A phenylalanine sits on a strand of the pilus assembly protein PilZ from Betaproteobacteria, at a site that also takes in isoleucines, acidic residues and the start of the chain. The binder is an antibody Fv, numbered sequentially along each chain. All structures and outcomes here are computational, so every effect on binding is predicted rather than measured in an experiment.

Target sequence: MSGNILKVGFSNKNELAKAYIKQFKNGGIFVLDNHTLELGDEVFLIISLPEGNEPLAISGKVFWVSPSSAVGYRAGIGVQFNADRAGQDARSRIEVMLGGLLQNNMLEYYTF

Starting Fv: VH: EVQLQQSGAELVRPGALVKLSCKASGFTLKKYRMHWVKQRPEQGLELIGWISTHKGKTIYDPKFQDKASITADTSSNTAYLQLSSLTSEDTAVYYCARQRMPGLDYWGQGTTLTVSS VL: DIKMTQSPSSMSASLGESVTITCKASRDISNMLSWYQQKPWKSPKTLIYYADRLADGVPSRFSGSGSGQDYSLTISSLESDDTATYYCLQVFKDPWTFGSGTKLELK

In silico complex, binder last:
């Protein structure tokens, strides 16, 4: 599908919470920029978590693309994690790390 | 199904120019980086470079910067490798390969180029 | 450029045995390494990506491991069809560079 390897890092839990998309079936992450990717494109995500340990390395697909020129929004893409073991583990680790921060509607800041 | 069909063997003279082709089927070429790889007889693999038509970008290994020109035609779903000022050192099998992940996932069958002095 | 030091350059092994091939990168490549099999007179075939992820259709007797600068390909329960040359490829930084290859012969 594509040779897109996306490296994304988060310095703290609040930044991770802003990017995490709990509304995606398998969980997902919003990645800024990447204007050349399209819906359905396959990507490989390398996510550096705030804990500073081994990064998450997972396959995913572009499930959302932000409108261009939208006032008040950063351009980017929403990547849904694949339903494989790596994706499930990544979802679990992120949701455990975020805990109560999941109750905030952070998706609203980067999508729709 | 994904396939990469490469052009037929070439026998050329030193100093000539040749253009090799790699036709993709089963996927849209512009969505992927396409790589070219050289293998001299009984030698290892050397990466020449890659093209992304979607990003309009071409990258070469410095060893091939003045030897190779990689292009693509999205309307025919075909990638090309042009080699100039041919010498016996260019005698090799040339592969095209698709990049889908951190690596190459599909390879063409290879094109043999023989430069006869 | 990142140098890939692959060893051994050649080896022989018996059917049913396990063998391990190694690649050492000149710097940390953060698991951005893939493994390829090339049988005589054939094009390469992808075995492993991201150090330890098996490519589609590859038997589970092939496995990859490693991190940082040090990576390995292990082939268990060797079959005669495994006679081939094996290459690592770093995909961390352009230009991508191959290891020099390991020829494996079955006795």
């Amino acid at each position: 599908m594509s040779g897109n390897i996306l490296k994304v890092g988060f310095s703290n839990k609040n930044e991770l919470a802003k990017a995490y998309i709990k509304q995606f079936k398998n969980g997902g992450i919003f990645v800024l920029d990447n204007h050349t990717l399209e819906l359905g494109d396959e990507v490989f995500l390398i996510i550096s978590l705030p804990e500073g340990n081994e990064p998450l390395a997972i396959s995913g697909k572009v499930f959302w693309v932000s409108p261009s020129s939208a006032v008040g929004y950063r351009a980017g893409i929403g990547v849904q994690f694949n339903a494989d073991r790596a994706g499930q583990d990544a979802r679990s680790r992120i949701e455990v790390m975020l805990g109560g921060l999941l109750q905030n509607n952070m998706l609203e800041y980067y999508t729709f | 199904e994904v396939q990469l069909q490469q052009s037929g063997a070439e026998l050329v003279r030193p100093g000539a120019l040749v253009k090799l082709s790699c036709k993709a089927s089963g996927f849209t070429l512009k969505k992927y980086r396409m790589h070219w790889v050289k293998q001299r007889p009984e030698q290892g693999l050397e990466l020449i470079g890659w093209i992304s038509t979607h990003k309009g970008k071409t990258i070469y290994d410095p060893k091939f910067q003045d030897k190779a020109s990689i292009t693509a035609d999205t309307s025919s779903n075909t990638a090309y490798l042009q080699l100039s000022s041919l010498t016996s050192e260019d005698t090799a099998v040339y592969y095209c390969a698709r990049q889908r992940m951190p690596g190459l996932d599909y390879w063409g069958q290879g094109t043999t180029l023989t430069v006869s002095s | 450029d990142i140098k890939m030091t692959q060893s051994p350059s050649s080896m022989s092994a018996s059917l049913g045995e396990s063998v391990t091939i190694t690649c050492k990168a000149s710097r940390d490549i953060s698991n951005m390494l893939s493994w390829y099999q090339q049988k005589p007179w054939k094009s390469p075939k992808t075995l492993i990506y991201y150090a330890d992820r098996l490519a589609d259709g590859v038997p589970s007797r092939f496995s990859g491991s490693g991190s940082g600068q040090d990576y390995s390909l292990t082939i268990s329960s060797l079959e005669s069809d495994d006679t081939a040359t094996y290459y690592c490829l770093q995909v961390f930084k352009d230009p991508w560079t191959f290891g020099s290859g390991t020829k494996l012969e079955l006795k």

The starting Fv, the first parent, has no reliable placement on PilZ, so its residues have no known partners. One variant combines heavy-chain K30R in CDR-H1 with light-chain M32F in CDR-L1 and R53I in CDR-L2. It ranks worse. Its placement is also uncertain, leaving no contacts to explain why.

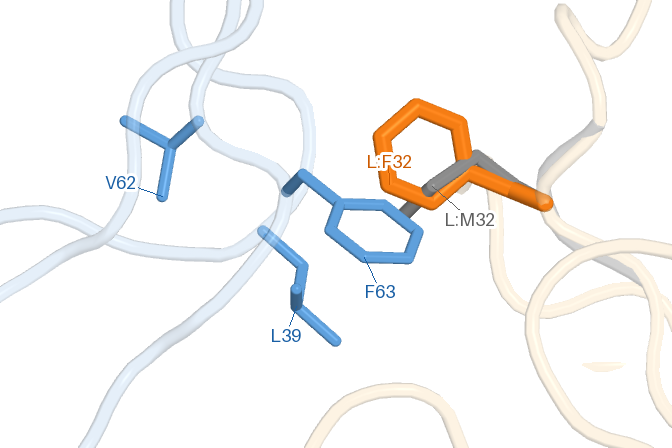
Light-chain M32F with target Leu39, Val62 and Phe63, the old binder laid onto the new pose; old side chains are gray, new ones orange and target residues blue. These views use one predicted model apiece and draw its polar contacts as dashes; some don't hold up in repeat predictions, and the text doesn't count them.

Heavy-chain Q99E adds an acid to CDR-H3, while light-chain R53I removes a positive charge. The calculation disfavors the pair, and no dependable pose emerges.

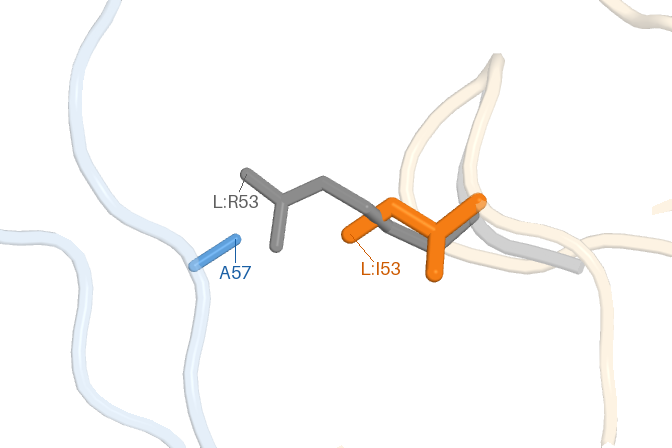
Light-chain R53I with target Ala57, the old binder laid onto the new pose.

Heavy-chain P102I replaces a CDR-H3 proline, and light-chain Y49F takes the hydroxyl off a framework tyrosine. This variant ranks worse, with its docking unresolved.

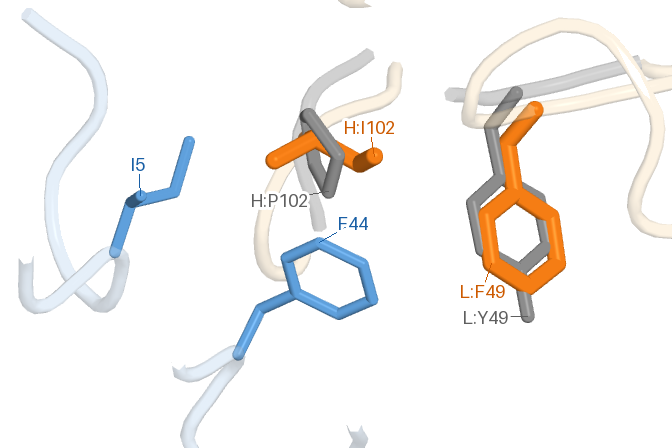
Heavy-chain P102I and light-chain Y49F with target Ile5 and Phe44.

Heavy-chain Y32Q in CDR-H1 joins R100Q and P102V in CDR-H3, giving up an aromatic ring, a charge and a backbone constraint. The set is disfavored, again without a trustworthy interface to interpret.

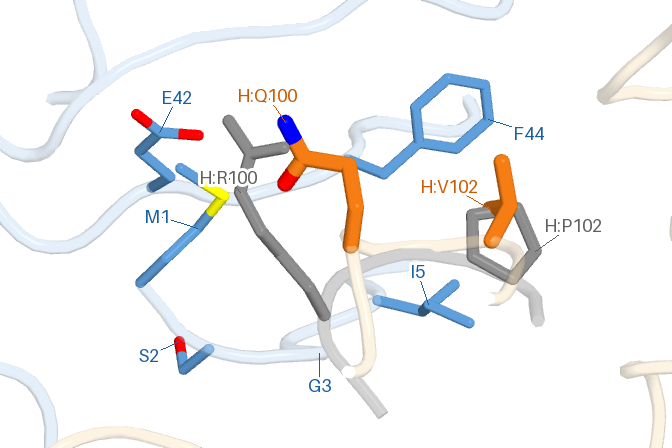
Heavy-chain P102V and R100Q with target residues including Ile5, Glu42 and Phe44.

Light-chain Y49H and Y50K replace adjacent tyrosines where CDR-L2 begins. The result ranks worse and has no settled pose. The starting Fv remains the parent.

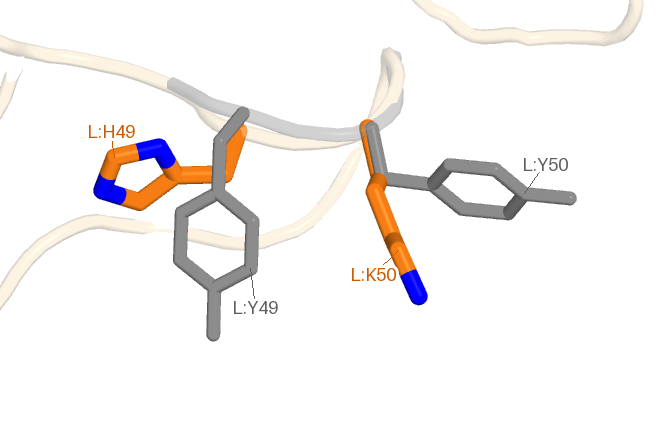
Light-chain Y50K and Y49H, the old binder laid onto the new pose, with no target residue close enough to draw.

Heavy-chain R33K in CDR-H1 comes with H54R and K55D in CDR-H2, none of the old residues having an assignable contact. The calculation favors this variant, which becomes the parent, and a pose can now be read. Heavy-chain Arg54 forms a salt bridge with target Asp41, hydrogen-bonds to Asn4 and lies against Thr36 and Leu37. Heavy-chain Lys33 meets target Ser2, while Asp55 grazes target Thr36. A long cation reaching an acidic loop and strand is a plausible anchor, though the swaps share the credit.

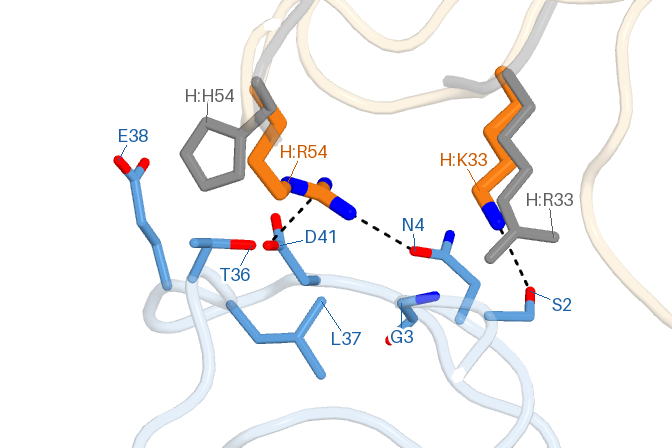
Heavy-chain H54R and R33K with target Ser2, Asn4, Thr36, Leu37 and Asp41.

Heavy-chain K33M and R54I remove the charges facing target Ser2 and Asp41. Alongside them, light-chain Y49D and Y50K replace rings that rest on target Phe44 and, for Tyr50, Ala57. The variant ranks far worse. The pose becomes unreliable, probably because hydrophobic groups now face polar surface while charges face hydrophobic surface.

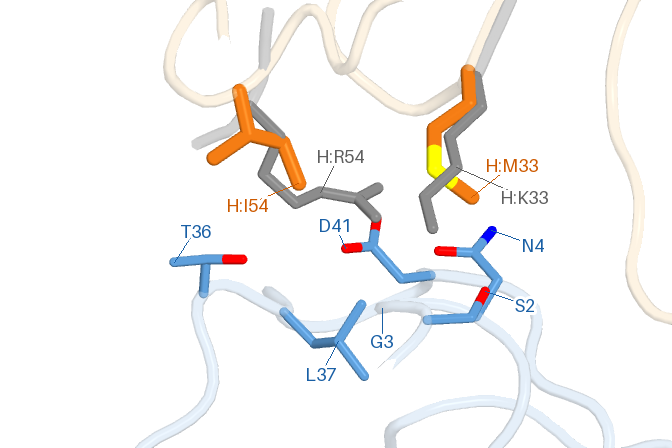
Heavy-chain R54I and K33M with target Ser2, Asn4, Thr36 and Asp41, the variant laid onto the earlier design's pose.

Heavy-chain R54N shortens the partner of target Asp41, and light-chain R53L replaces an arginine that touches target Ala57 and hydrogen-bonds to its backbone. The calculation disfavors them. Confidence in the placement is lost, perhaps because asparagine cannot supply the salt bridge, although the leucine may contribute.

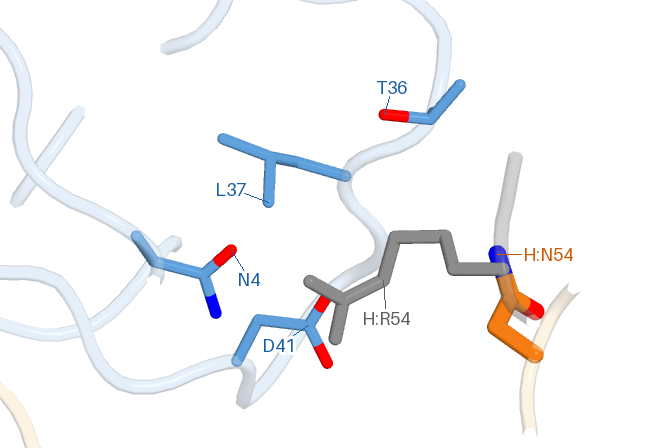
Heavy-chain R54N with target Asn4, Thr36, Leu37 and Asp41.

Heavy-chain K30R alters a lysine that only brushes target Glu38. Heavy-chain G103A in CDR-H3 and light-chain S30E in CDR-L1 change residues with no persistent contact. This combination ranks better and is carried forward. Heavy-chain Arg30 forms a salt bridge with target Glu38, as Arg54 now does too, and light-chain Glu30 pairs with target Lys7. Heavy-chain Ala103 stays off the target, and Pro102 loses touch with target Ile5. Matched charges on both antibody chains likely account for the gain.

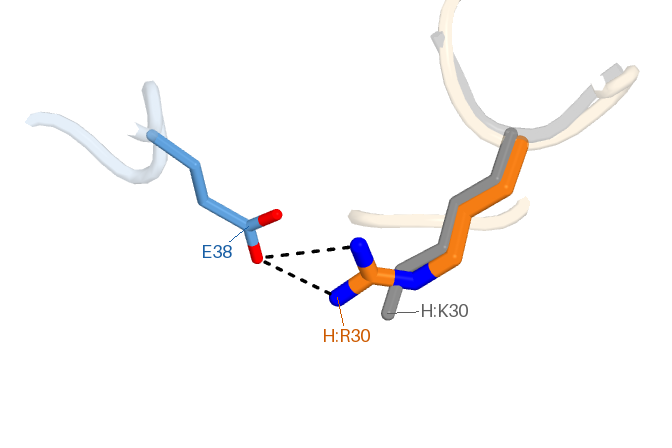
Heavy-chain K30R with target Glu38.

Heavy-chain K33S, S52G, R54S and P102G all shrink side chains. Lys33 touches target Ser2, Ser52 has no regular partner, Arg54 bridges to target Glu38 and Asp41, and Pro102 leans on target Phe44. The variant is disfavored. No firm pose survives, which may reflect lost contacts together with the flexibility that glycines bring.

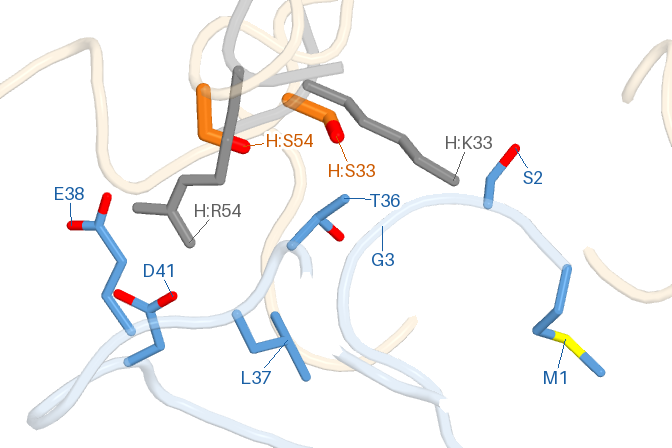
Heavy-chain R54S and K33S with target Ser2, Thr36, Glu38 and Asp41.

Heavy-chain R54Y puts a ring in place of that same arginine, and D55N neutralizes an aspartate hydrogen-bonded to target Thr36 and the Met1 backbone. The pair ranks worse. Heavy-chain Tyr54 rests against target Thr36 without the salt bridges, and Asn55 makes no lasting contact. Bulk appears to be a poor substitute for charge here.

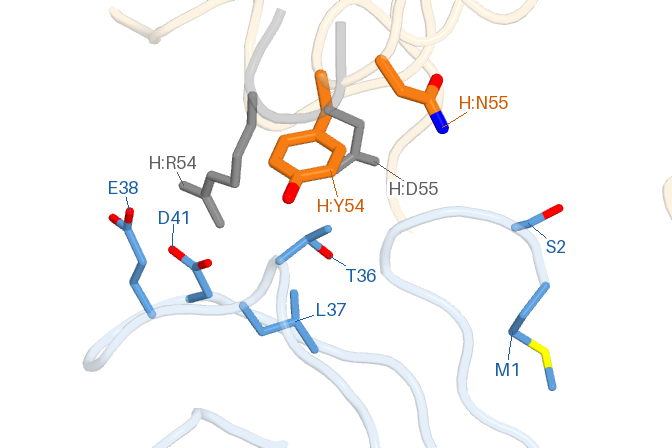
Heavy-chain R54Y and D55N with target Met1, Thr36, Glu38 and Asp41.

Heavy-chain M101P changes a CDR-H3 methionine lying across target Glu42, Val43 and Phe44. Light-chain N31K changes a CDR-L1 residue with no stable partner. The calculation favors the variant, making it the parent. Heavy-chain Pro101 touches target Asn4 and Val43, and light-chain Lys31 just reaches target Glu54. Elsewhere, heavy-chain Lys31 gains a hydrogen bond to the target Leu39 backbone, and light-chain Phe92 meets target Met1. The proline may stiffen the loop and help its neighbors seat, but its effect is not isolated.

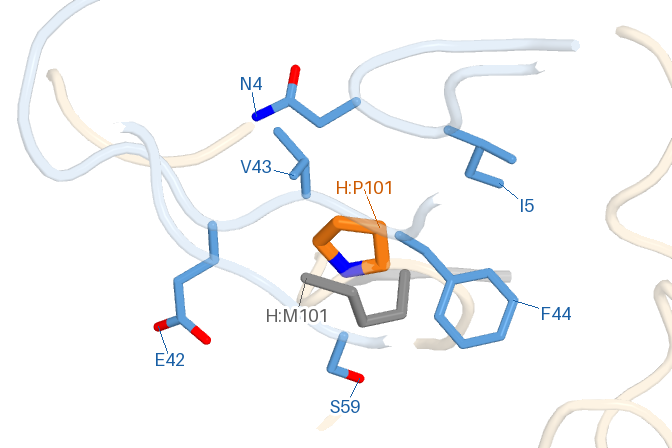
Heavy-chain M101P with target Asn4, Glu42, Val43 and Phe44.

Heavy-chain T53P alters a CDR-H2 residue that is off the target, and R100K replaces an arginine salt-bridged to target Glu42. Light-chain M32F changes a methionine against target Ile5 and Ile46, while R53I gives up the hydrogen bond to the target Ala57 backbone. Together they rank better, and all are kept.

Light-chain Phe32 covers target Met1 as well as both isoleucines, and Ile53 stays against target Ala57. Heavy-chain Lys100 touches target Glu42 without the salt bridge, and Tyr32 joins it there. Heavy-chain Pro53 remains out of contact, and Pro101 leaves target Val43. Fuller hydrophobic coverage is a likely reason for the gain. Both light-chain swaps were in disfavored variants of the starting Fv, so their value may depend on an established pose or on their companions.

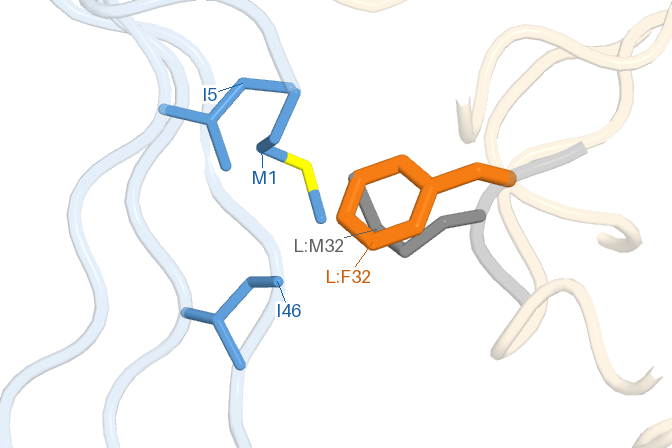
Light-chain M32F with target Met1, Ile5 and Ile46.

Heavy-chain Q99E changes a glutamine that skims target Ser2, and light-chain A55E changes a CDR-L2 alanine with no consistent contact. The calculation favors this pair, and it becomes the parent. Heavy-chain Glu99 still only skims target Ser2, and light-chain Glu55 finds no partner, so the contacts do not explain the improvement.

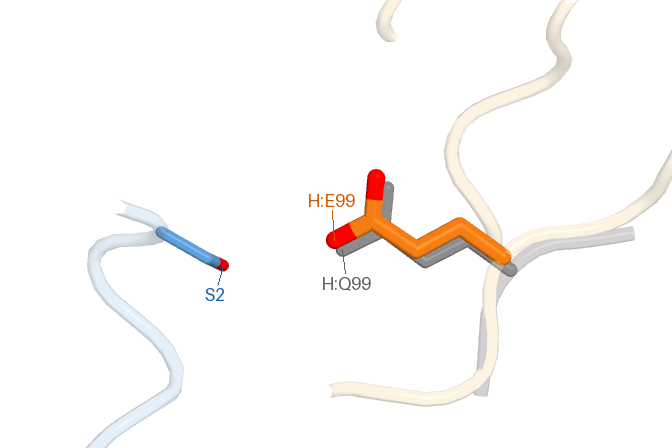
Heavy-chain Q99E with target Ser2.

Heavy-chain R54S removes the arginine paired with target Glu38 and Asp41. Light-chain K31R alters a lysine at the edge of target Glu54, and F92Y adds a hydroxyl to the CDR-L3 ring against target Met1. This variant ranks worse. Heavy-chain Ser54 and light-chain Arg31 hold no contacts. Light-chain Tyr92 makes a backbone-to-backbone hydrogen bond with target Met1, while Ile53 loses a contact it has with target Phe44 in the parent. The missing salt bridges are the likeliest cost, in line with the other replacements of heavy-chain Arg54.

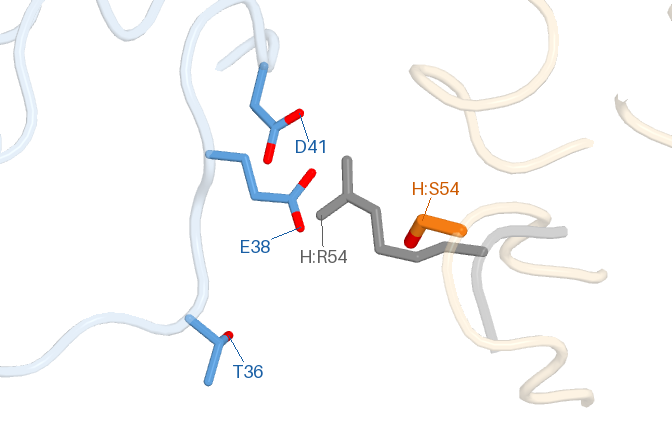
Heavy-chain R54S with target Thr36, Glu38 and Asp41.

Light-chain Y50R replaces the ring spanning target Phe44, Ile46 and Ala57, and F92L replaces the one against target Met1. The swaps are disfavored by the calculation. Light-chain Arg50 reaches the same residues as the tyrosine, Leu92 hydrogen-bonds to target Met1 through the backbone, and Ile53 slips off target Phe44. A charged group probably suits this nonpolar patch less well than a flat ring, even with the same neighbors.

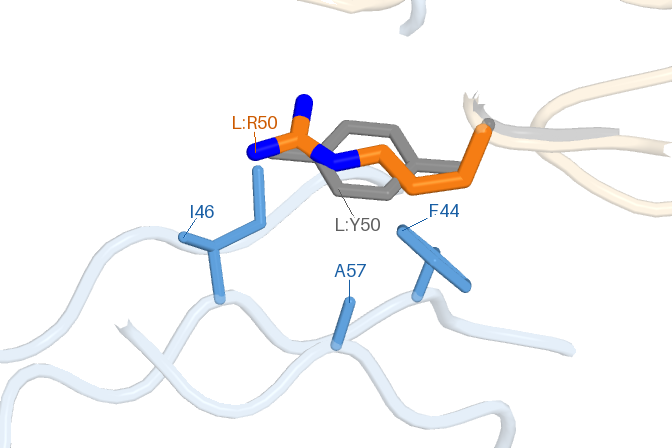
Light-chain Y50R with target Phe44, Ile46 and Ala57.

Heavy-chain K100R restores arginine beside target Glu42, and light-chain E30D shortens the acid paired with target Lys7. The ranking is essentially unchanged, and the parent stays. Heavy-chain Arg100 keeps the Glu42 contact and adds a hydrogen bond to target Ser59, while light-chain Asp30 keeps the salt bridge. Both positions seem to tolerate a swap that preserves charge.

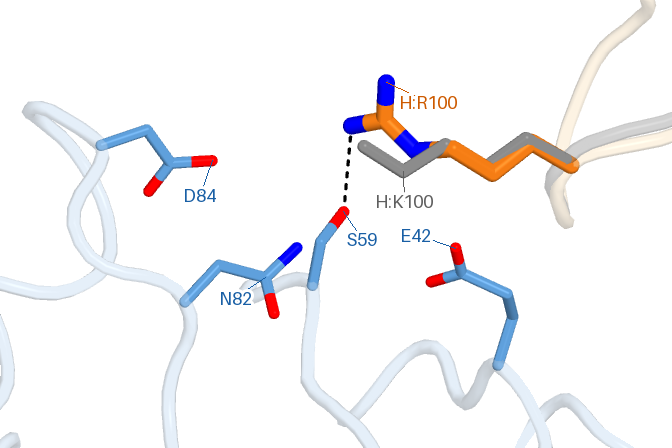
Heavy-chain K100R with target Glu42, Ser59, Asn82 and Asp84.

Heavy-chain K31R replaces a CDR-H1 lysine that forms salt bridges with target Glu38 and Asp41 and hydrogen-bonds to the Leu39 backbone. Heavy-chain E99R reverses the charge near target Ser2. The variant ranks worse. Heavy-chain Arg31 merely lies against target Gly40, Arg99 has no contact, and light-chain Ile53 loses target Phe44. Lysine's compact tip may fit among these oxygens in a way that arginine's broad group cannot, though the charge reversal could also matter.

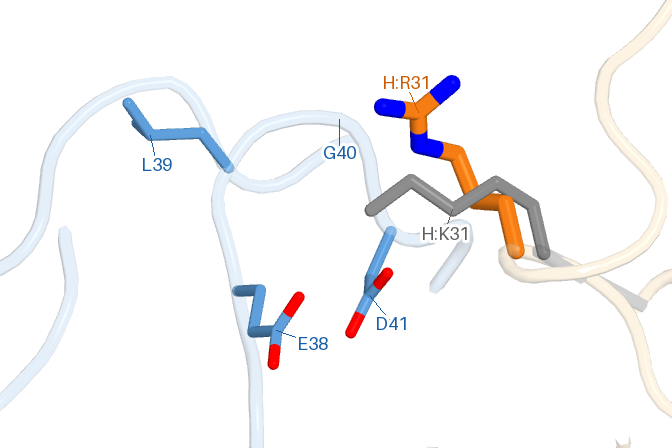
Heavy-chain K31R with target Glu38, Leu39, Gly40 and Asp41.

The best design is the parent established by heavy-chain Q99E and light-chain A55E. In all, it carries heavy-chain K30R, R33K, T53P, H54R, K55D, Q99E, R100K, M101P and G103A, with light-chain S30E, N31K, M32F, R53I and A55E. It ranks far better than the start, and its predicted interface is moderately confident.

Final Fv: VH: EVQLQQSGAELVRPGALVKLSCKASGFTLRKYKMHWVKQRPEQGLELIGWISPRDGKTIYDPKFQDKASITADTSSNTAYLQLSSLTSEDTAVYYCAREKPPALDYWGQGTTLTVSS VL: DIKMTQSPSSMSASLGESVTITCKASRDIEKFLSWYQQKPWKSPKTLIYYADILEDGVPSRFSGSGSGQDYSLTISSLESDDTATYYCLQVFKDPWTFGSGTKLELK

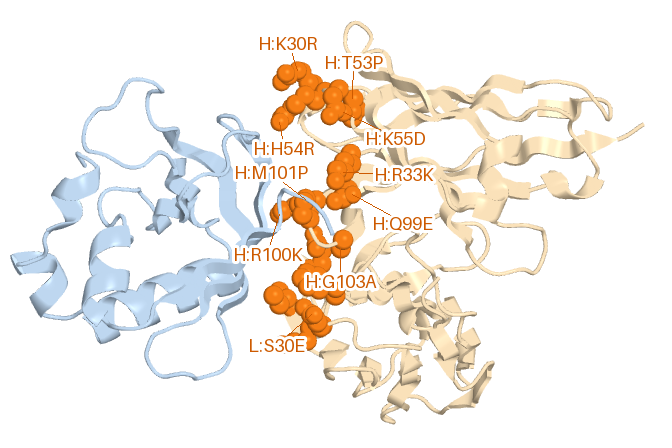
The whole final complex, with the target pale blue, the binder pale orange and side chains that differ from the start as orange spheres.

The predictions favor a binder that meets the acidic and hydrophobic parts of this site with different chemistry. Target Glu38 and Asp41 call for positive charge, supplied by heavy-chain Arg30, Lys31 and Arg54. Target Glu42 takes heavy-chain Tyr32 and either lysine or arginine at position 100. Target Lys7 pairs with either acid at light-chain position 30.

The hydrophobic surface is best covered by rings and nonpolar side chains. Light-chain Tyr49, Tyr50 and Ile53 gather around target Phe44 with heavy-chain Pro102, and Tyr50 extends over target Ile46 and Ala57. Light-chain Phe32 covers target Met1, Ile5 and Ile46, with Phe92 also against Met1.

Because the swaps come in groups, the case for any single position is an inference. With that limit, the calculations argue against neutral residues at heavy-chain 54, charges in place of light-chain Tyr49 or Tyr50, stripping the heavy-chain loops down to serine and glycine, and assuming that arginine can stand in for heavy-chain Lys31.